# Nanobody design against phosphoribosyl-AMP cyclohydrolase from Lachnospiraceae

Target sequence: MQVSREPLLERHSMKKRLIWQRQLKSMNKSEQKKYRWAELKKLSDGLLPVVVQDNESNQVLMVAYMNEEAWNKTLETGTMTYYSRSRKELWIKGATSGHYQYVKSLYLDCDYDTLLAKVEQVGAACHTGSRSCFFHQVEK

Starting nanobody (numbered sequentially, like the target): QVQLQESGGGLVQAGGSLRLSCAASGSSVSNNVVTWYRQAPGKQREWVATMFANGMTAYASSVEGRFTLSRDNAKNTVYLQMNSLKPEDTAVYYCNLYKGSTQYWGQGTQVTVSS

Predicted starting complex, target first:
Amino acid sequence: MQVSREPLLERHSMKKRLIWQRQLKSMNKSEQKKYRWAELKKLSDGLLPVVVQDNESNQVLMVAYMNEEAWNKTLETGTMTYYSRSRKELWIKGATSGHYQYVKSLYLDCDYDTLLAKVEQVGAACHTGSRSCFFHQVEK
Amino acid sequence: QVQLQESGGGLVQAGGSLRLSCAASGSSVSNNVVTWYRQAPGKQREWVATMFANGMTAYASSVEGRFTLSRDNAKNTVYLQMNSLKPEDTAVYYCNLYKGSTQYWGQGTQVTVSS
Repeated sequence: MQVSREPLLERHSMKKRLIWQRQLKSMNKSEQKKYRWAELKKLSDGLLPVVVQDNESNQVLMVAYMNEEAWNKTLETGTMTYYSRSRKELWIKGATSGHYQYVKSLYLDCDYDTLLAKVEQVGAACHTGSRSCFFHQVEK
Repeated sequence: QVQLQESGGGLVQAGGSLRLSCAASGSSVSNNVVTWYRQAPGKQREWVATMFANGMTAYASSVEGRFTLSRDNAKNTVYLQMNSLKPEDTAVYYCNLYKGSTQYWGQGTQVTVSS
């Protein structure tokens, strides 16, 4: 996984394309929104937190973690793959249950240390059968 | 009905460039995920690059730095700009669009890179 190279500009500043506010509006071609795993700010254990959100409803479904292999697999297949810290292995969300998460969009937060994945969620995100893992309300 | 048509393949000398197009109908490229694959003779189909709905892109390590995705939403088309081509890039290139679990494939376009 890599970051696309910013085009060099010969004239004084088509580097301002690189400020990106102007360039993004002129291009329905967001092809330069690419980030390499190495550029992401990982936790001390080398993992990247992922917030998973239903693309249609914007409901937050779950939080999980990726290592580099999970990141690459997700980008390659378009289905969410995570790293289980407790089992020390990859897990492809839905491989057993059929409750796959099909990636629609990926965003990094402002510090490049958390991934937001907007997904088409098949069935329940939670192993309990709940659509979202966030169903225990904290009392006032 | 979603249909995809690839174009822009051809014969090019090593070091050259080609731009492939994946024109879609029946679904918007800006609302879906479009992926390029390639298959060389005697080899399994391999992933090349993906454009996600929000415009984020990802590339296989073998093509990174040389291939660039872009799209034109008005033409409902995704482009793969291929620079610094090598003989090992010779393959039939396919585009794919998926909506949830359903995938749609084009018929492919041949790219041949000669030394």

None of these binders was made or assayed, so all structures and effects on binding are predictions.

## CDR2 positions 51 to 54

F52→M: predicted binding deteriorated sharply versus the starting design. The binder's F52 had packed against target L75, V103 and L106, whereas the mutant could not be placed reliably on the target. A flexible methionine probably filled this hydrophobic patch less well than a flat, rigid ring.

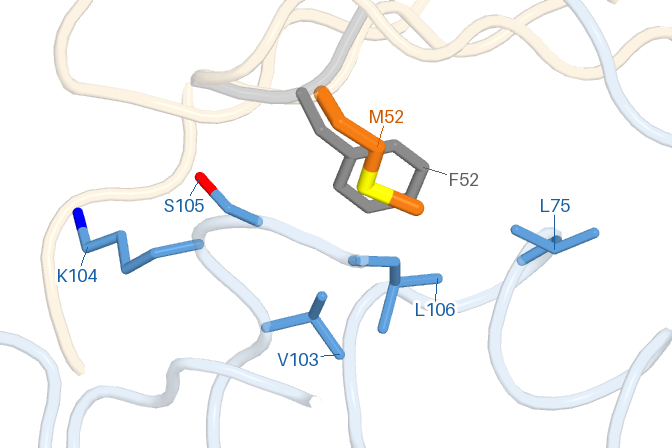
F52→M beside target L75, V103 and L106, with the old side chain gray, the new one orange and target residues blue, as in the other close-ups. Throughout, dashed lines are the polar contacts of just the one model drawn; some don't hold up in repeat predictions, and the text doesn't count them.

Under N54→F, the interface was predicted to become much weaker. The binder's N54 had packed on target S105 and Y107, with hydrogen bonds from its backbone to S105 and from its side chain to the L106 backbone. Phenylalanine has no polar group for the latter bond, which may be why no dependable pose emerged.

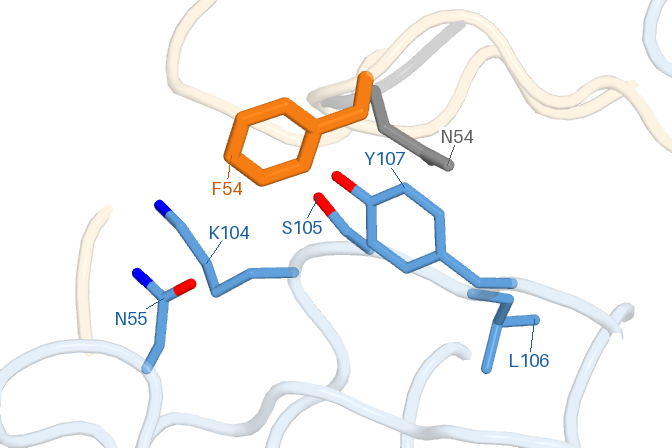
N54→F laid onto the earlier pose, near target S105, L106 and Y107.

Modelled binding by the M51→Y mutant trailed far behind that of the starting design. The binder's M51 had no steady contact with the target, so lost contacts did not explain why the mutant's placement became uncertain.

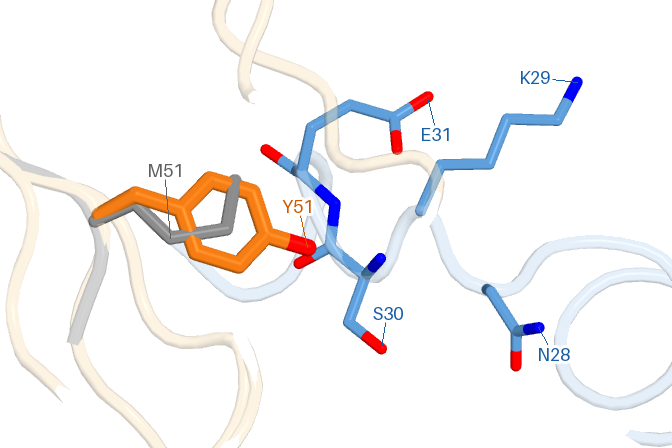
M51→Y laid onto the earlier pose, near target N28, K29, S30 and E31.

## Across the three CDRs

The combination V33→G, F52→R and G100→P was predicted to reduce affinity, and the binder adopted a different pose. In CDR1, G33 lost the valine's packing on target K104. R52 left the hydrophobic patch to pack on target Y102 and form a salt bridge with E120, but lay close to the like charge of K104. In CDR3, proline, which has no backbone NH, gave up the glycine's hydrogen bond to target E120 and packed on S57. Any of these changes could have contributed.

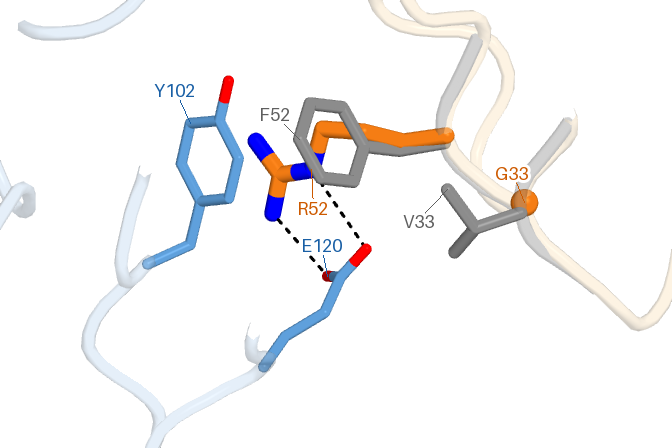
F52→R and V33→G with target Y102 and E120, the old binder laid onto the new pose.

With M51→N, N54→T and T57→Q in CDR2, computed affinity was greatly lowered relative to the starting design. No trustworthy pose remained to show the fate of N54's hydrogen bonds or the backbone bond between binder T57 and target K33. Threonine is polar but may be too short to stand in for asparagine, although the three effects could not be separated.

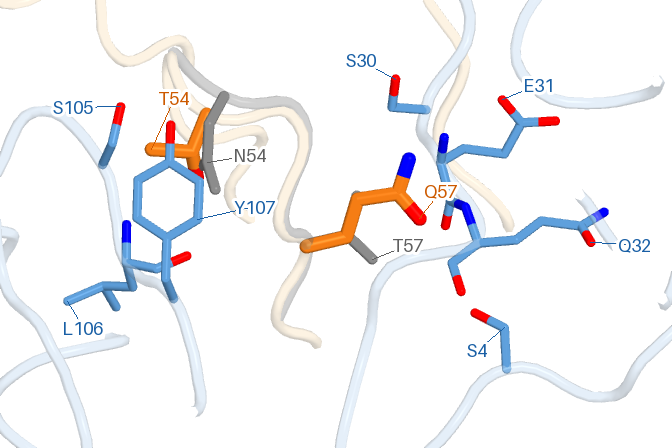
N54→T and T57→Q laid onto the earlier pose, near target S30 to Q32 and S105 to Y107.

For N32→Y, Y98→P and G100→R, the predicted binding outlook was negative. Y32 replaced a hydrogen bond to target K104 with packing, and P98 lost the tyrosine's contact with target G78. R100 kept the backbone bond to target E120 and added packing and a salt bridge there. Elsewhere, binder Y37 and T50 gained hydrogen bonds to the backbones of target E76 and L75, respectively, and binder M51 packed on Q32. These gains were evidently not enough, perhaps because of the lost K104 bond or strain from proline.

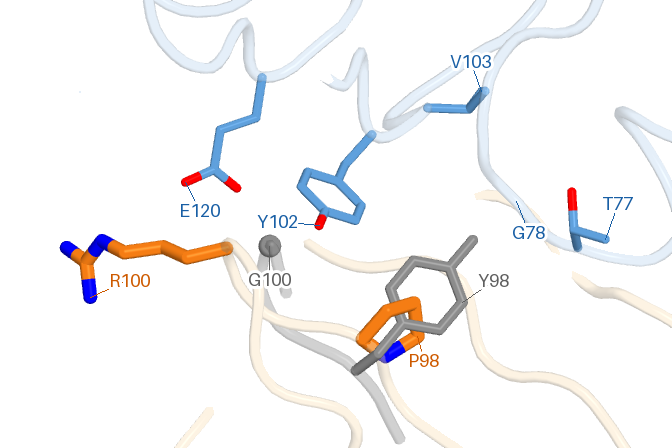
G100→R and Y98→P near target T77, G78, Y102 and E120.

## CDR3 position 98

Y98→W: predicted binding fell steeply versus the starting design, still the best design so far. The binder's Y98 had rested against target G78, and the mutant found no convincing pose. The larger indole ring may not have fitted there.

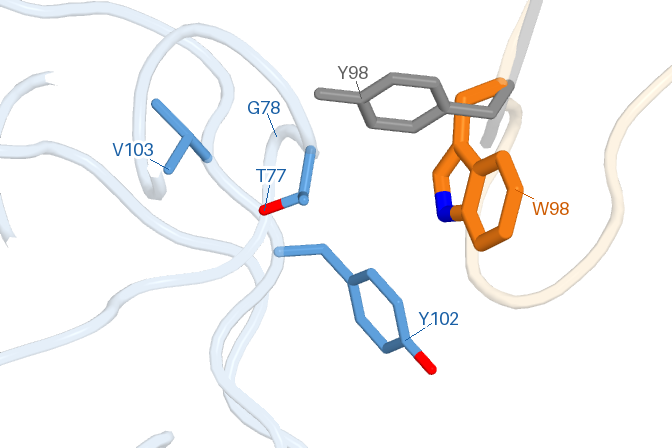
Y98→W laid onto the earlier pose, near target T77, G78, Y102 and V103.

## CDR2 and CDR1 along the target strand

Under A53→V, the modelled interface became stronger. The binder's A53 had formed a backbone-to-backbone hydrogen bond with target K104. Valine kept that bond and also packed on K104, probably because its small branched side chain could reach the lysine's hydrocarbon stem without disturbing the backbone. This mutant became the best design so far, and V53 was carried forward.

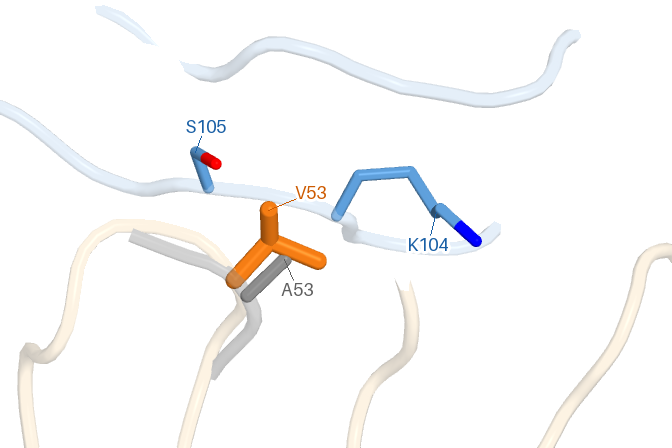
A53→V beside target K104 and S105.

Predicted binding by the N54→L, M56→F and T57→S mutant fell far short of the best design so far. The binder's M56 had packed on target W71 and L106, and T57 had bonded to the K33 backbone, but the mutant's position could not be established. Leucine resembles asparagine in shape yet lacks its amide, making position 54 a plausible but unproven cause.

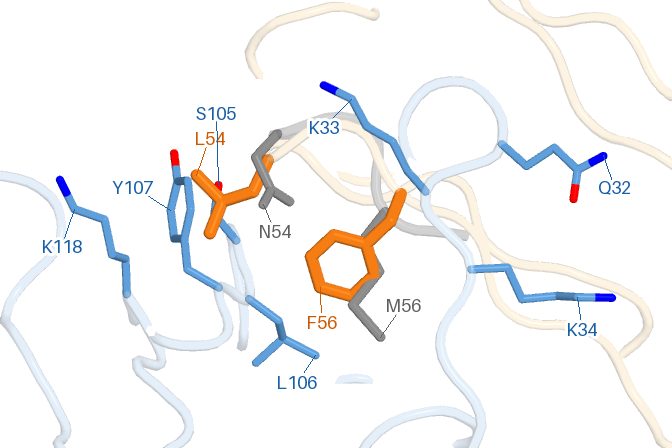
N54→L and M56→F laid onto the earlier pose, near target Q32 to K34 and S105 to Y107.

Together, N32→R, N54→I and Y59→N were predicted to be strongly affinity-reducing, and gave no reliable complex. The binder's N32 now only grazed target K104, while Y59 packed on K34. The mutations put a positive charge near a lysine, removed the amide at 54 and took away the ring at 59, and any of these could have mattered.

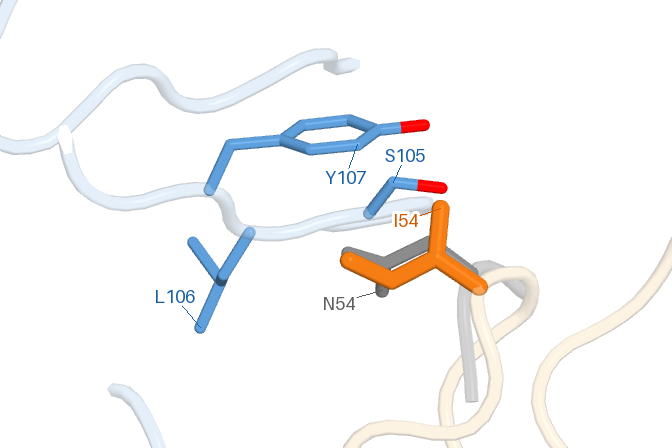
N54→I laid onto the earlier pose, near target S105, L106 and Y107.

With N54→Y alone, expected affinity was far lower than for the best design so far, and the pose was again unresolved. Tyrosine can form hydrogen bonds, but its hydroxyl lies at the far end of a bulky ring. It probably could not reproduce asparagine's short reach to the backbone of target L106.

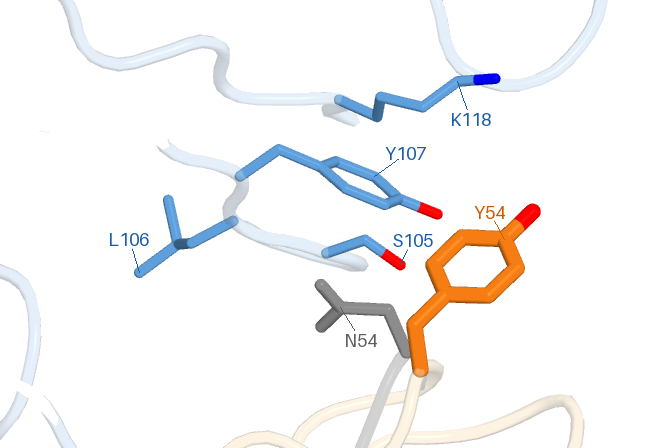
N54→Y laid onto the earlier pose, near target S105, L106, Y107 and K118.

The computed outlook for N54→G, T57→I and Y59→H was strongly negative. Glycine removed the side chain that had bonded to target L106, while the other mutations altered the residues facing target K33 and K34. With no credible pose, their shares were unknown, but the result fitted a need for asparagine itself at 54, beyond simply a small residue.

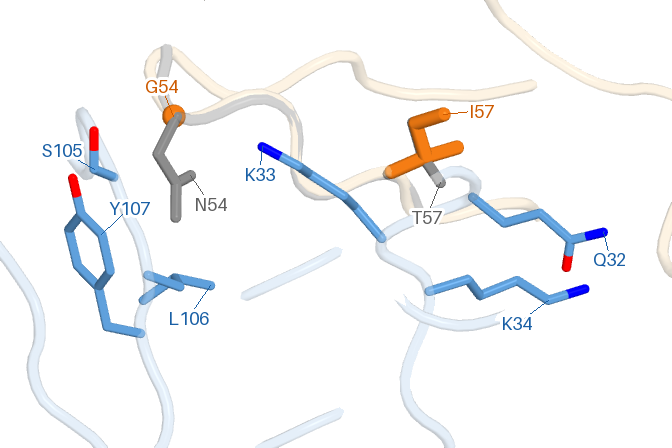
N54→G and T57→I laid onto the earlier pose, near target Q32 to K34 and S105 to Y107.

## The patch around target L75

N32→R, T50→V and F52→L: predicted binding deteriorated greatly versus the best design so far, leaving no dependable pose. Binder N32 and T50 had only brushed target K104 and L75, respectively, whereas F52 had packed on L75, V103 and L106. Losing the aromatic ring was a reasonable suspect, as with methionine, though this mutant did not isolate it.

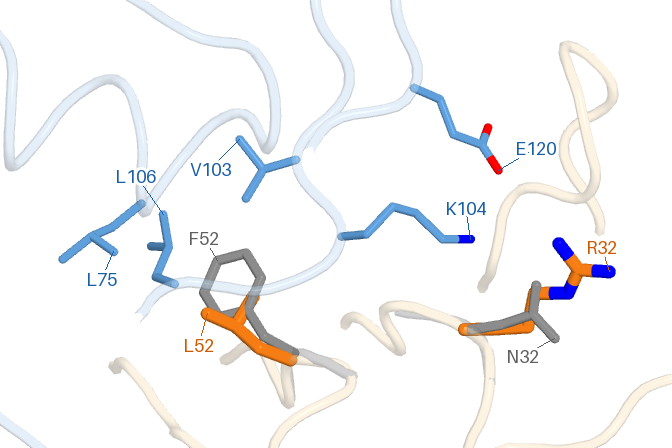
F52→L and N32→R laid onto the earlier pose, near target L75, V103, K104 and L106.

Under T50→L, the interface was expected to become much weaker. The binder's threonine had made only marginal contact with target L75, and the mutant could not be positioned with confidence. Leucine might seem a natural partner for another leucine, but its bulk or the missing hydroxyl may have disturbed CDR2. The contacts did not settle which.

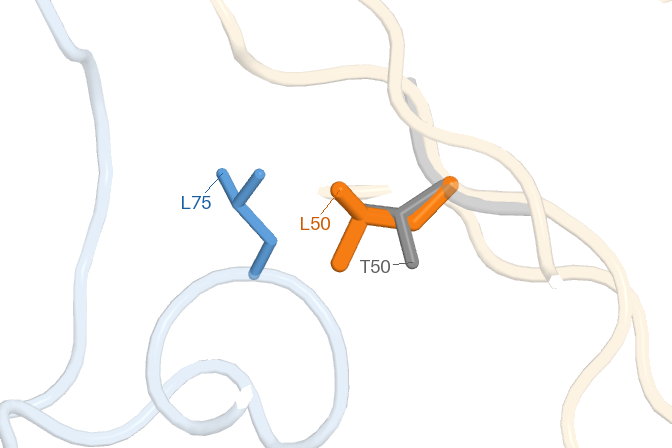
T50→L laid onto the earlier pose, beside target L75.

## CDR3 and target Y102

Modelled binding by the Y98→R mutant surpassed that of the best design so far. In that design, binder Y98 had only skimmed target T77 and K104, whereas R98 packed on target Y102. Arginine's flexible chain and flat, charged tip suit an aromatic partner, and may have reached a surface that the stiffer tyrosine and tryptophan could not use. R98 was carried forward alongside V53.

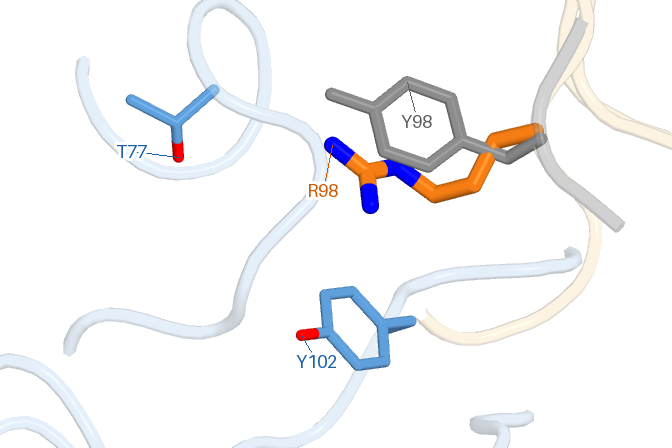
Y98→R with target T77 and Y102, the old binder laid onto the new pose.

## CDR2 positions 53 to 57 and CDR3 position 101

V53→F was predicted to reduce affinity greatly. Phenylalanine kept both the backbone bond and the packing with target K104, and binder T57 gained a hydrogen bond to the K33 backbone. However, binder N31 and V33 lost their contacts with K104, and framework E64 lost its salt bridge to target K34. The ring probably took too much room and shifted the binder, so V53 was retained.

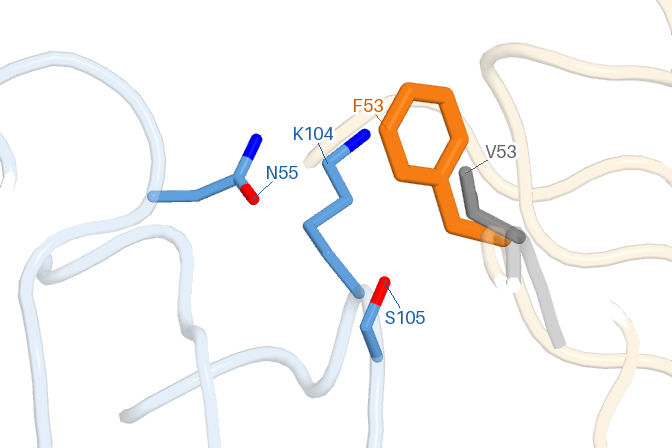
V53→F near target N55, K104 and S105.

With M56→F, T57→L and S101→A, predicted affinity was raised relative to the best design so far. F56 kept the methionine's packing on target W71 and L106 and added Y35, a good chemical match for an aromatic ring. L57 packed on target Q32, where threonine had by then only grazed K33 and K34. A101 packed on target Y102, as serine had. All three were kept, and none could be credited alone. F56 had also appeared in the poorly faring mutant with N54→L and T57→S, so its company evidently mattered.

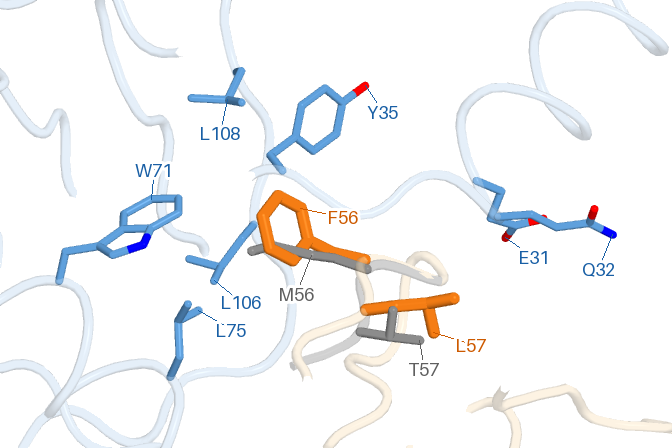
M56→F and T57→L near target Q32, Y35, W71 and L106.

## The whole interface

The best design overall carried A53→V, M56→F, T57→L, Y98→R and S101→A. Its predicted binding was far better than that of the starting nanobody, and its interface was modelled with confidence.

Final sequence: QVQLQESGGGLVQAGGSLRLSCAASGSSVSNNVVTWYRQAPGKQREWVATMFVNGFLAYASSVEGRFTLSRDNAKNTVYLQMNSLKPEDTAVYYCNLRKGATQYWGQGTQVTVSS

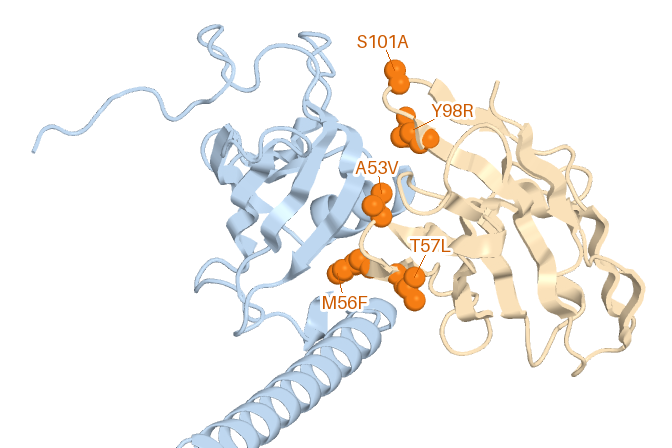
The whole final complex, with the target pale blue, the binder pale orange and side chains that differ from the start as orange spheres.

## What the target wants from a binder

The predictions favored a CDR2 fitted closely to the target strand from V103 to Y107. Its core was an aromatic F52 on target L75, V103 and L106, a compact V53 against K104, and N54 hydrogen-bonded to S105 and L106. Every mutant that replaced F52 or N54 fared worse, though many carried other mutations too.

Around that core, the predictions favored arginine at binder position 98 against target Y102 and, as a set, F56 against Y35, W71 and L106, L57 against Q32 and a small A101 against Y102. The best design also kept binder N31 and V33 on target K104, W47 on E76, A58 on L75, Y59 on K34, the G100 backbone bond to E120, and salt bridges from E64 to K34 and R36.

The predictions disfavored leucine at binder position 50, tyrosine at 51, phenylalanine at 53, aromatic rings at 54 and tryptophan at 98. Both mutants with a CDR3 proline also did worse despite gaining a salt bridge to target E120, although neither isolated the proline. Overall, added packing was favored when it left the central aromatic contact and hydrogen bonds intact.